Client: The target is a cystatin domain-containing protein from Cloeon dipterum: MSRVVCGGAAPARDASDEVQNVCDQVKPRVEQILGASLTQYRALKYRPQTVAGINYFVKVDTGNGNFLHLRIYKNLKGEVELSGLQEGKTELEEIEYFERHLNFD

The starting nanobody, numbered sequentially along its chain, is: QVQLQESGGGLVQAGGSLRLSCAVSGIPLSLIPHYWYRQAPGKQRELVAIIRRGGKTNYADSAKGRFTISRDNTKNTVYLQMDNLKPEDTAVYYCNAFSNRKYYWGQGTQVTVSS

Consultant: Every structure and effect on binding here is a computed judgment of a modelled interface, not a measurement.

Client: What verdict would you give the first trial, R52K/F98Y/Y103D?

Consultant: Strongly unfavourable; predicted binding goes down, and no reliable pose remains. In the starting design, CDR3 residues F98 and Y103 pack against R29 on a target helix. Y103 also touches target P28 and hydrogen bonds to the R29 backbone, while R52 in CDR2 only grazes the target. A short, charged aspartate probably cannot replace that ring's packing, though all three substitutions may contribute.

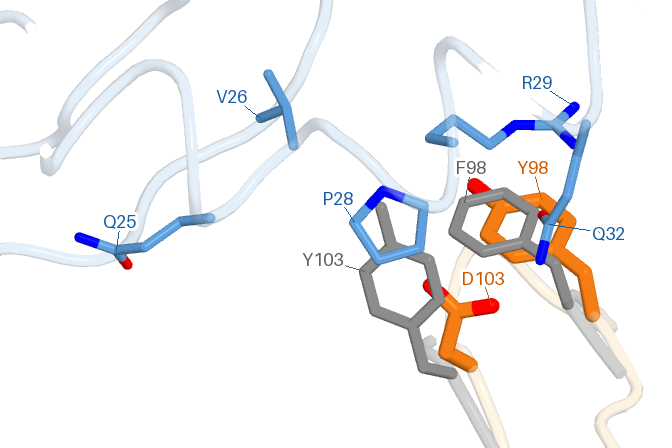
Y103D and F98Y laid onto the earlier pose near target P28, R29 and Q32, with old side chains gray, new ones orange and target residues blue. Dashes in these pictures mark polar contacts in a single prediction; the text follows the consensus of the predictions, so the two can differ.

Client: What happens to affinity when Y35L/R52F is introduced?

Consultant: Predicted affinity falls sharply. Y35 in CDR1 packs on target Q32, and R52 lies at the fringe of Q32 and G35. The variant has no dependable placement, but leucine may miss the reach of the tyrosine ring, and phenylalanine removes a charge beside a polar surface.

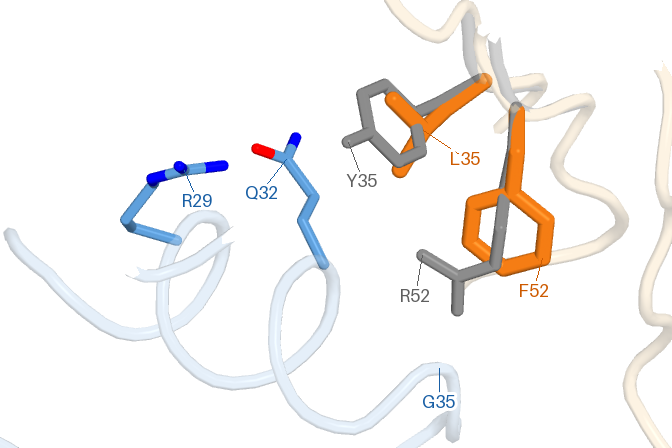
R52F and Y35L laid onto the earlier pose near target R29, Q32 and G35.

Client: Is binding diminished in the I50H/F98W variant?

Consultant: Yes, greatly diminished in the prediction, with the pose left uncertain. I50 in CDR2 rests on G35 in a target loop. Glycine leaves the backbone exposed, which plausibly suits a nonpolar neighbour better than histidine. Tryptophan may also be too large where F98 meets target R29.

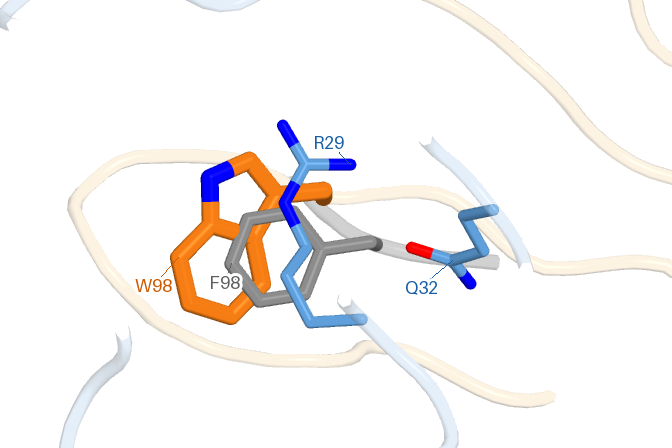
F98W beside target R29 and Q32.

Client: Does Y35R/N96H/R101H improve binding, or is it a liability?

Consultant: It's a major predicted liability, and no convincing complex forms. Y35 packs on target Q32, N96 in CDR3 hydrogen bonds to that same glutamine, and R101 forms a salt bridge with E81 on a target strand. A mostly neutral histidine is unlikely to sustain that bridge, but with three contacts disturbed, the cause stays open.

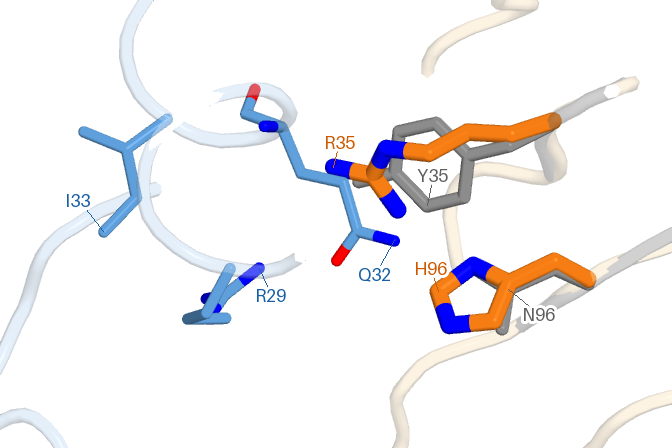
Y35R and N96H laid onto the earlier pose near target R29, Q32 and I33.

Client: Does the G54S/N58H variant lose affinity?

Consultant: No, it gains predicted affinity and becomes the template. Both positions are in CDR2. N58 only brushes target G35, whereas H58 packs against it, perhaps because a flat ring covers exposed backbone well. Position 54 has no lasting contact before or after. Binder R52 also gains a hydrogen bond to the target's Q32 backbone. Neither substitution can take sole credit.

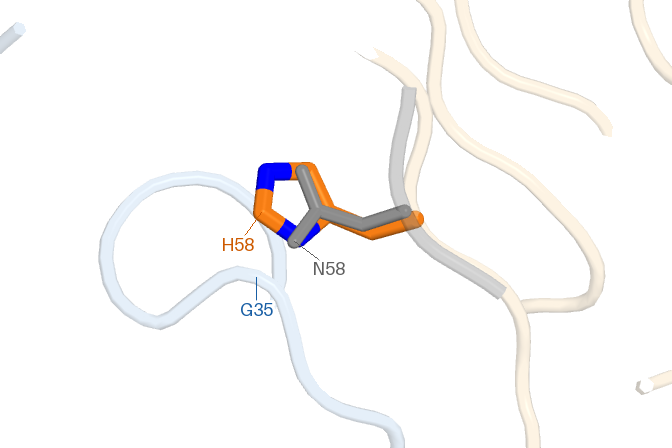
N58H beside target G35.

Client: What is your verdict on P28T/S99Y/Y103Q?

Consultant: Favourable; predicted binding goes up, and all three are carried forward. Q103 gives up the tyrosine's contacts with target P28 and R29 and hydrogen bonds to target Q32, a natural pairing of two amides. Framework W105 regains its starting contact with target P28, while H58 stops packing on target G35. The binder's own positions 28 and 99 stay off the interface, although indirect effects are possible.

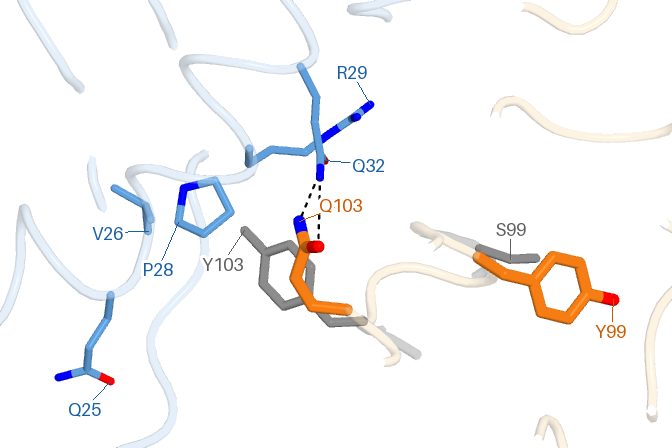
Y103Q and S99Y, with target P28, R29 and Q32.

Client: What happens to affinity with Y35F/R52I?

Consultant: Predicted affinity falls steeply, and the docking becomes unreliable. In this template, R52 hydrogen bonds to the target's Q32 backbone and forms a salt bridge with target D105. Isoleucine can do neither. Phenylalanine keeps the ring that Y35 sets against Q32, so I suspect the arginine's loss, though the missing hydroxyl could matter too.

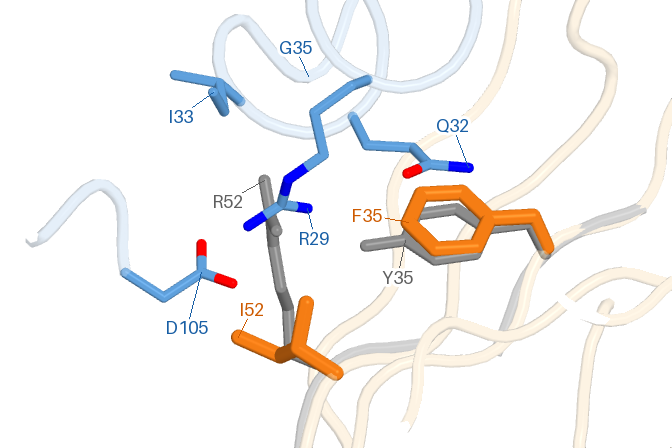
R52I and Y35F laid onto the earlier pose near target Q32, G35 and D105.

Client: Is binding diminished in the L29I/H34M variant?

Consultant: No; it is predicted to be enhanced, and this becomes the template. Neither CDR1 position holds a steady contact before or after, though framework Y37 gains a hydrogen bond to target E31. The substitutions may adjust how the loop sits, but the contacts don't directly explain the gain.

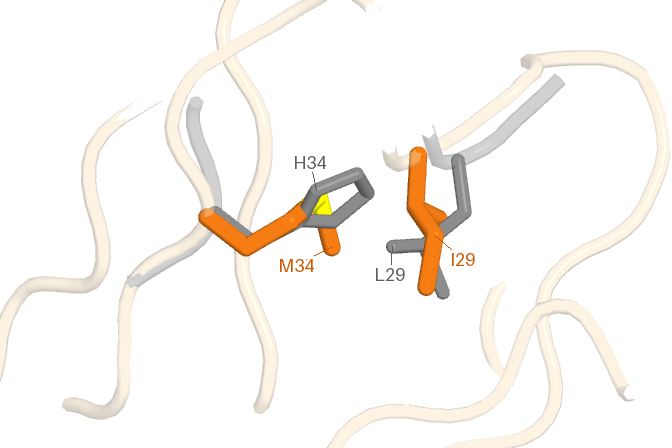
L29I and H34M, with no target residue near enough to draw.

Client: Does P33L/N96T help binding, or is it a liability?

Consultant: It's a serious liability in the prediction, leaving no trustworthy pose. Threonine is shorter than N96 and may not reach target Q32 to hydrogen bond. P33 in CDR1 has no stable target contact, but proline restrains the backbone, so leucine could loosen the loop.

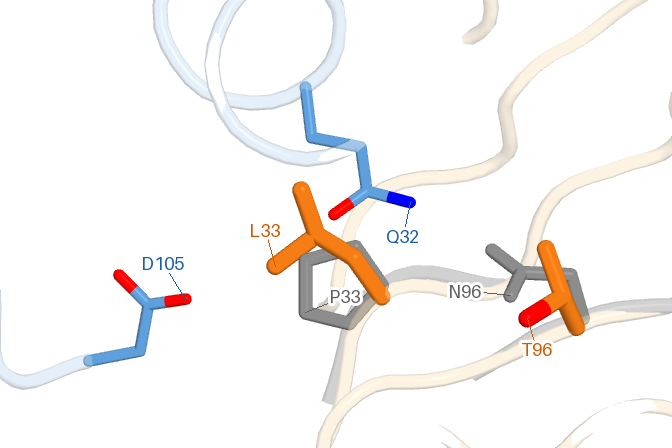
P33L and N96T laid onto the earlier pose near target Q32 and D105.

Client: Does the I50A/H58E variant lose affinity?

Consultant: Yes, much of the predicted affinity is lost, along with a clear binding position. I50 packs on target G35, which H58 now only skims. Alanine probably leaves a gap there, and glutamate brings a charge that glycine offers no side chain to balance.

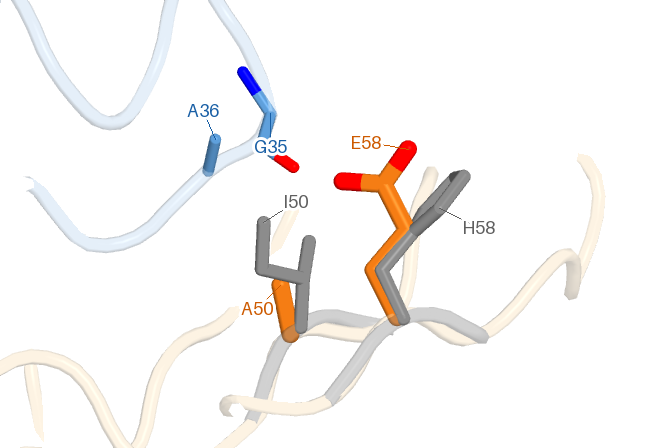
I50A and H58E laid onto the earlier pose near target G35 and A36.

Client: How would you judge F98W/R101E?

Consultant: Very unfavourable; predicted binding goes down and the pose is unresolved. R101 pairs with target E81, despite lying near the like-charged target R100. Glutamate might suit R100, but would be expected to repel E81. Tryptophan again replaces F98 against target R29, so its bulk is also suspect.

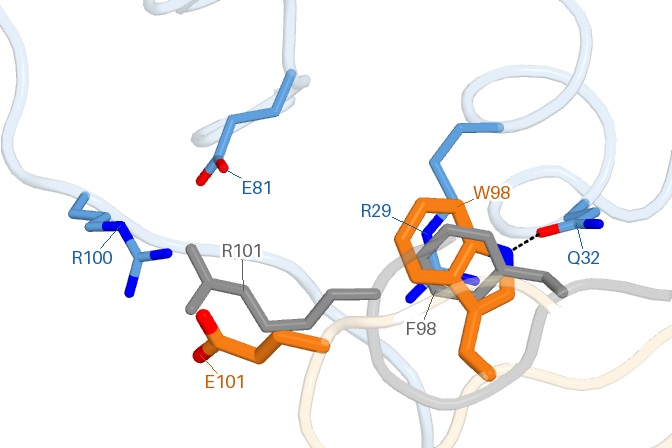
F98W and R101E, with target R29, E81 and R100.

Client: What happens to affinity when F98Y/R101G/Q103L goes in?

Consultant: Predicted affinity falls a long way, although the complex still has a pose. Y98 keeps the packing on target R29, but G101 loses the salt bridge to target E81. L103 swaps the hydrogen bond to target Q32 for packing on target P28, and binder Y37 picks up a bond to Q32. Those new contacts seem insufficient to offset the losses.

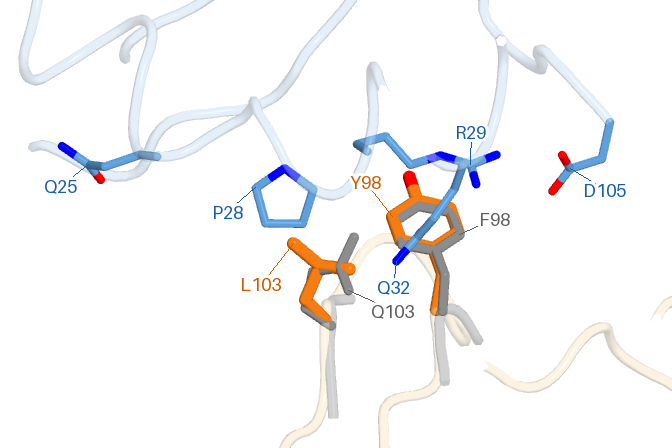
Q103L and F98Y beside target P28, R29 and Q32.

Client: Is binding diminished with N96L/F98E?

Consultant: Yes, severely, by prediction, and no credible pose emerges. Leucine cannot make N96's hydrogen bond to target Q32. Glutamate could in principle pair with target R29, but it removes the flat face that F98 lays against that arginine, and any attraction appears not to rescue the pair.

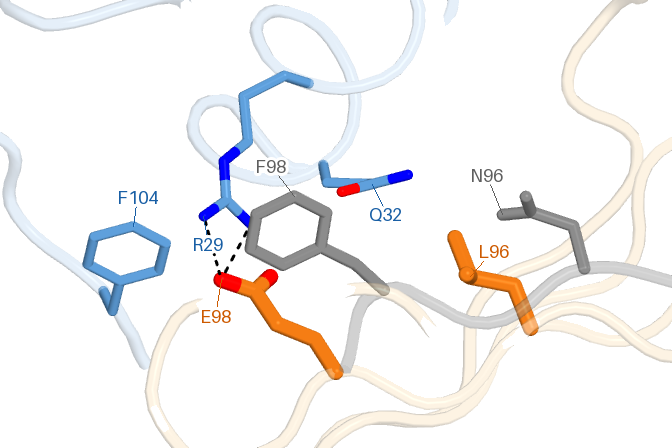
F98E and N96L near target R29, Q32 and F104.

Client: Is P33H/Y35R an improvement or a liability?

Consultant: It's a large predicted liability, with no settled placement. Arginine replaces the Y35 ring on target Q32 and may bring positive charge too close to target R29. Losing P33, which makes no steady contact itself, could also reshape CDR1.

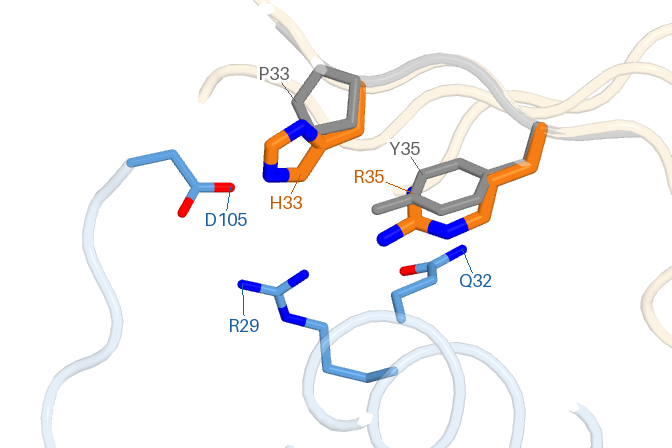
Y35R and P33H laid onto the earlier pose near target R29, Q32 and D105.

Client: Does the N96H/F98N variant lose affinity?

Consultant: Yes, the predicted loss is large, and the pose is in doubt. Histidine can hydrogen bond, but may not fit where N96 meets target Q32. Asparagine offers target R29 much less packing surface than F98 does. Staying polar at 96 is apparently not enough to save this combination.

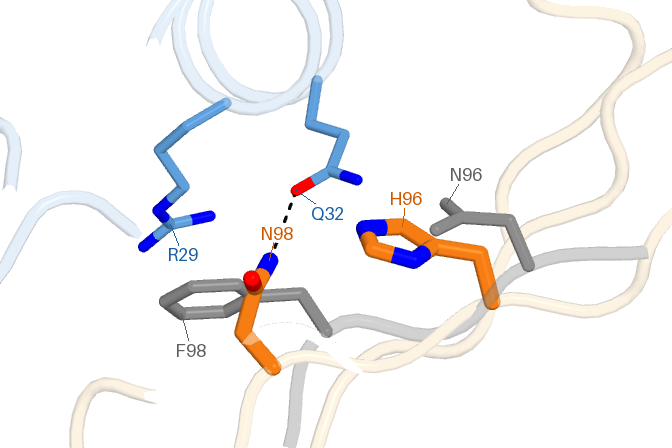
F98N and N96H beside target R29 and Q32.

Client: What verdict would you give R101G/Q103N?

Consultant: Strongly unfavourable; predicted binding goes down. N103 preserves the hydrogen bond to target Q32, while G101 loses the salt bridge to target E81. That points to position 101, through the lost charge or a more flexible CDR3, although the shorter amide at 103 is not cleared.

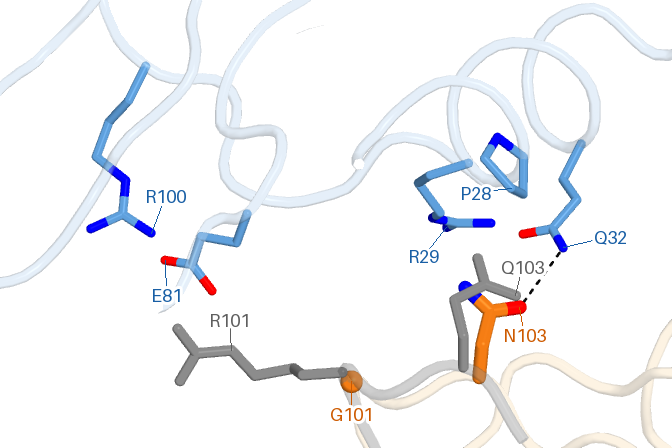
Q103N and R101G, with target Q32, E81 and R100.

Client: What does P33Y/Q103Y do to affinity?

Consultant: Predicted affinity falls heavily, with no reliable pose. Tyrosine replaces the glutamine that hydrogen bonds to target Q32. Yet the starting design accommodates Y103, so a drop this large may owe more to replacing P33, which lacks steady contacts but may shape CDR1.

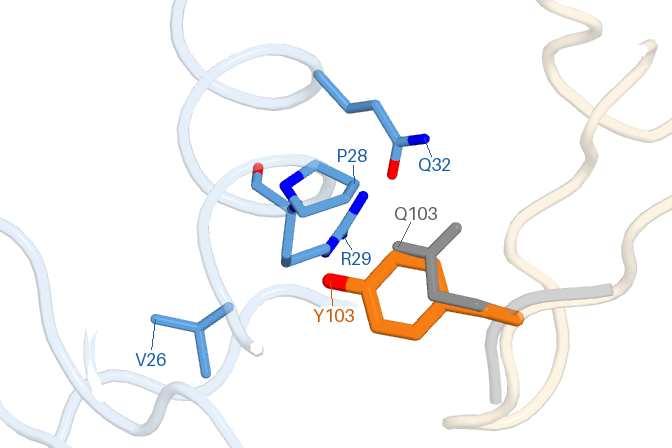
Q103Y laid onto the earlier pose near target P28, R29 and Q32.

Client: Is binding diminished in the F98Y/R101K/Q103L variant?

Consultant: Yes, predicted binding is diminished, though less drastically than with F98Y/R101G/Q103L. Y98 still packs on target R29, L103 trades the Q32 bond for packing on target P28, and binder Y37 shifts its hydrogen bond from target E31 to Q32. K101, however, packs on target E81 and keeps the salt bridge. The two variants differ only at 101, so lysine outperforms glycine there, probably through that charge pair.

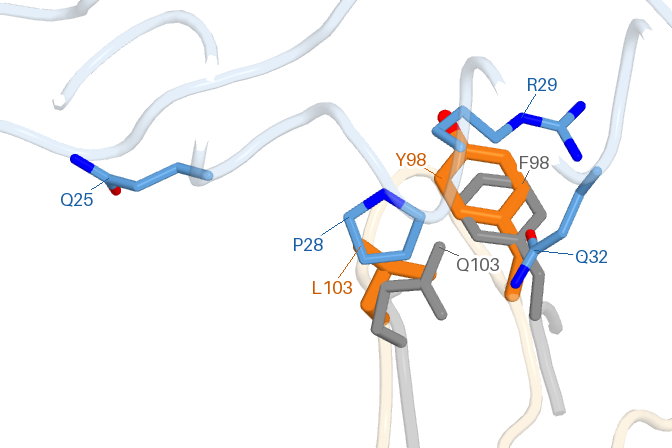
Q103L and F98Y beside target P28, R29 and Q32.

Client: Which design is best overall?

Consultant: The template carrying P28T/L29I/H34M/G54S/N58H/S99Y/Y103Q. It has a confidently modelled interface and is predicted to bind far better than the starting design: QVQLQESGGGLVQAGGSLRLSCAVSGITISLIPMYWYRQAPGKQRELVAIIRRSGKTHYADSAKGRFTISRDNTKNTVYLQMDNLKPEDTAVYYCNAFYNRKQYWGQGTQVTVSS

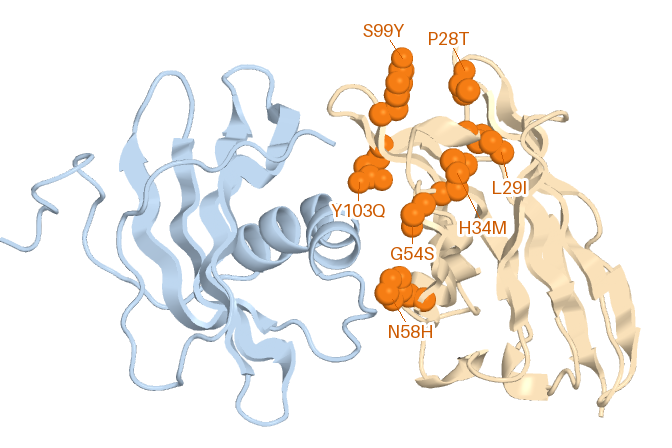
The final complex, with the target pale blue, the binder pale orange and side chains that differ from the start as orange spheres.

Client: What does this target want from a binder?

Consultant: The predictions favor close coverage of the target helix from P28 to Q32. Target Q32 takes an aromatic ring from binder Y35 and hydrogen bonds from the amides of N96 and Q103. Target R29 takes the ring of F98, and target E81 a long, positive side chain at 101. Nonpolar I50 covers target G35. The framework contributes too: Y37 and W105 pack on target P28, Y37 hydrogen bonds to its backbone and to E31, and L47 meets target E31 and S37.

They disfavor removing or reversing the charge at 101, and variants that replace binder P33, Y35, I50, R52, N96 or F98 all fare worse. Since substitutions always come in groups, those are cautions rather than proven requirements. The predicted gains come from keeping that core, adding an amide at 103 and varying loop positions with little or no direct contact.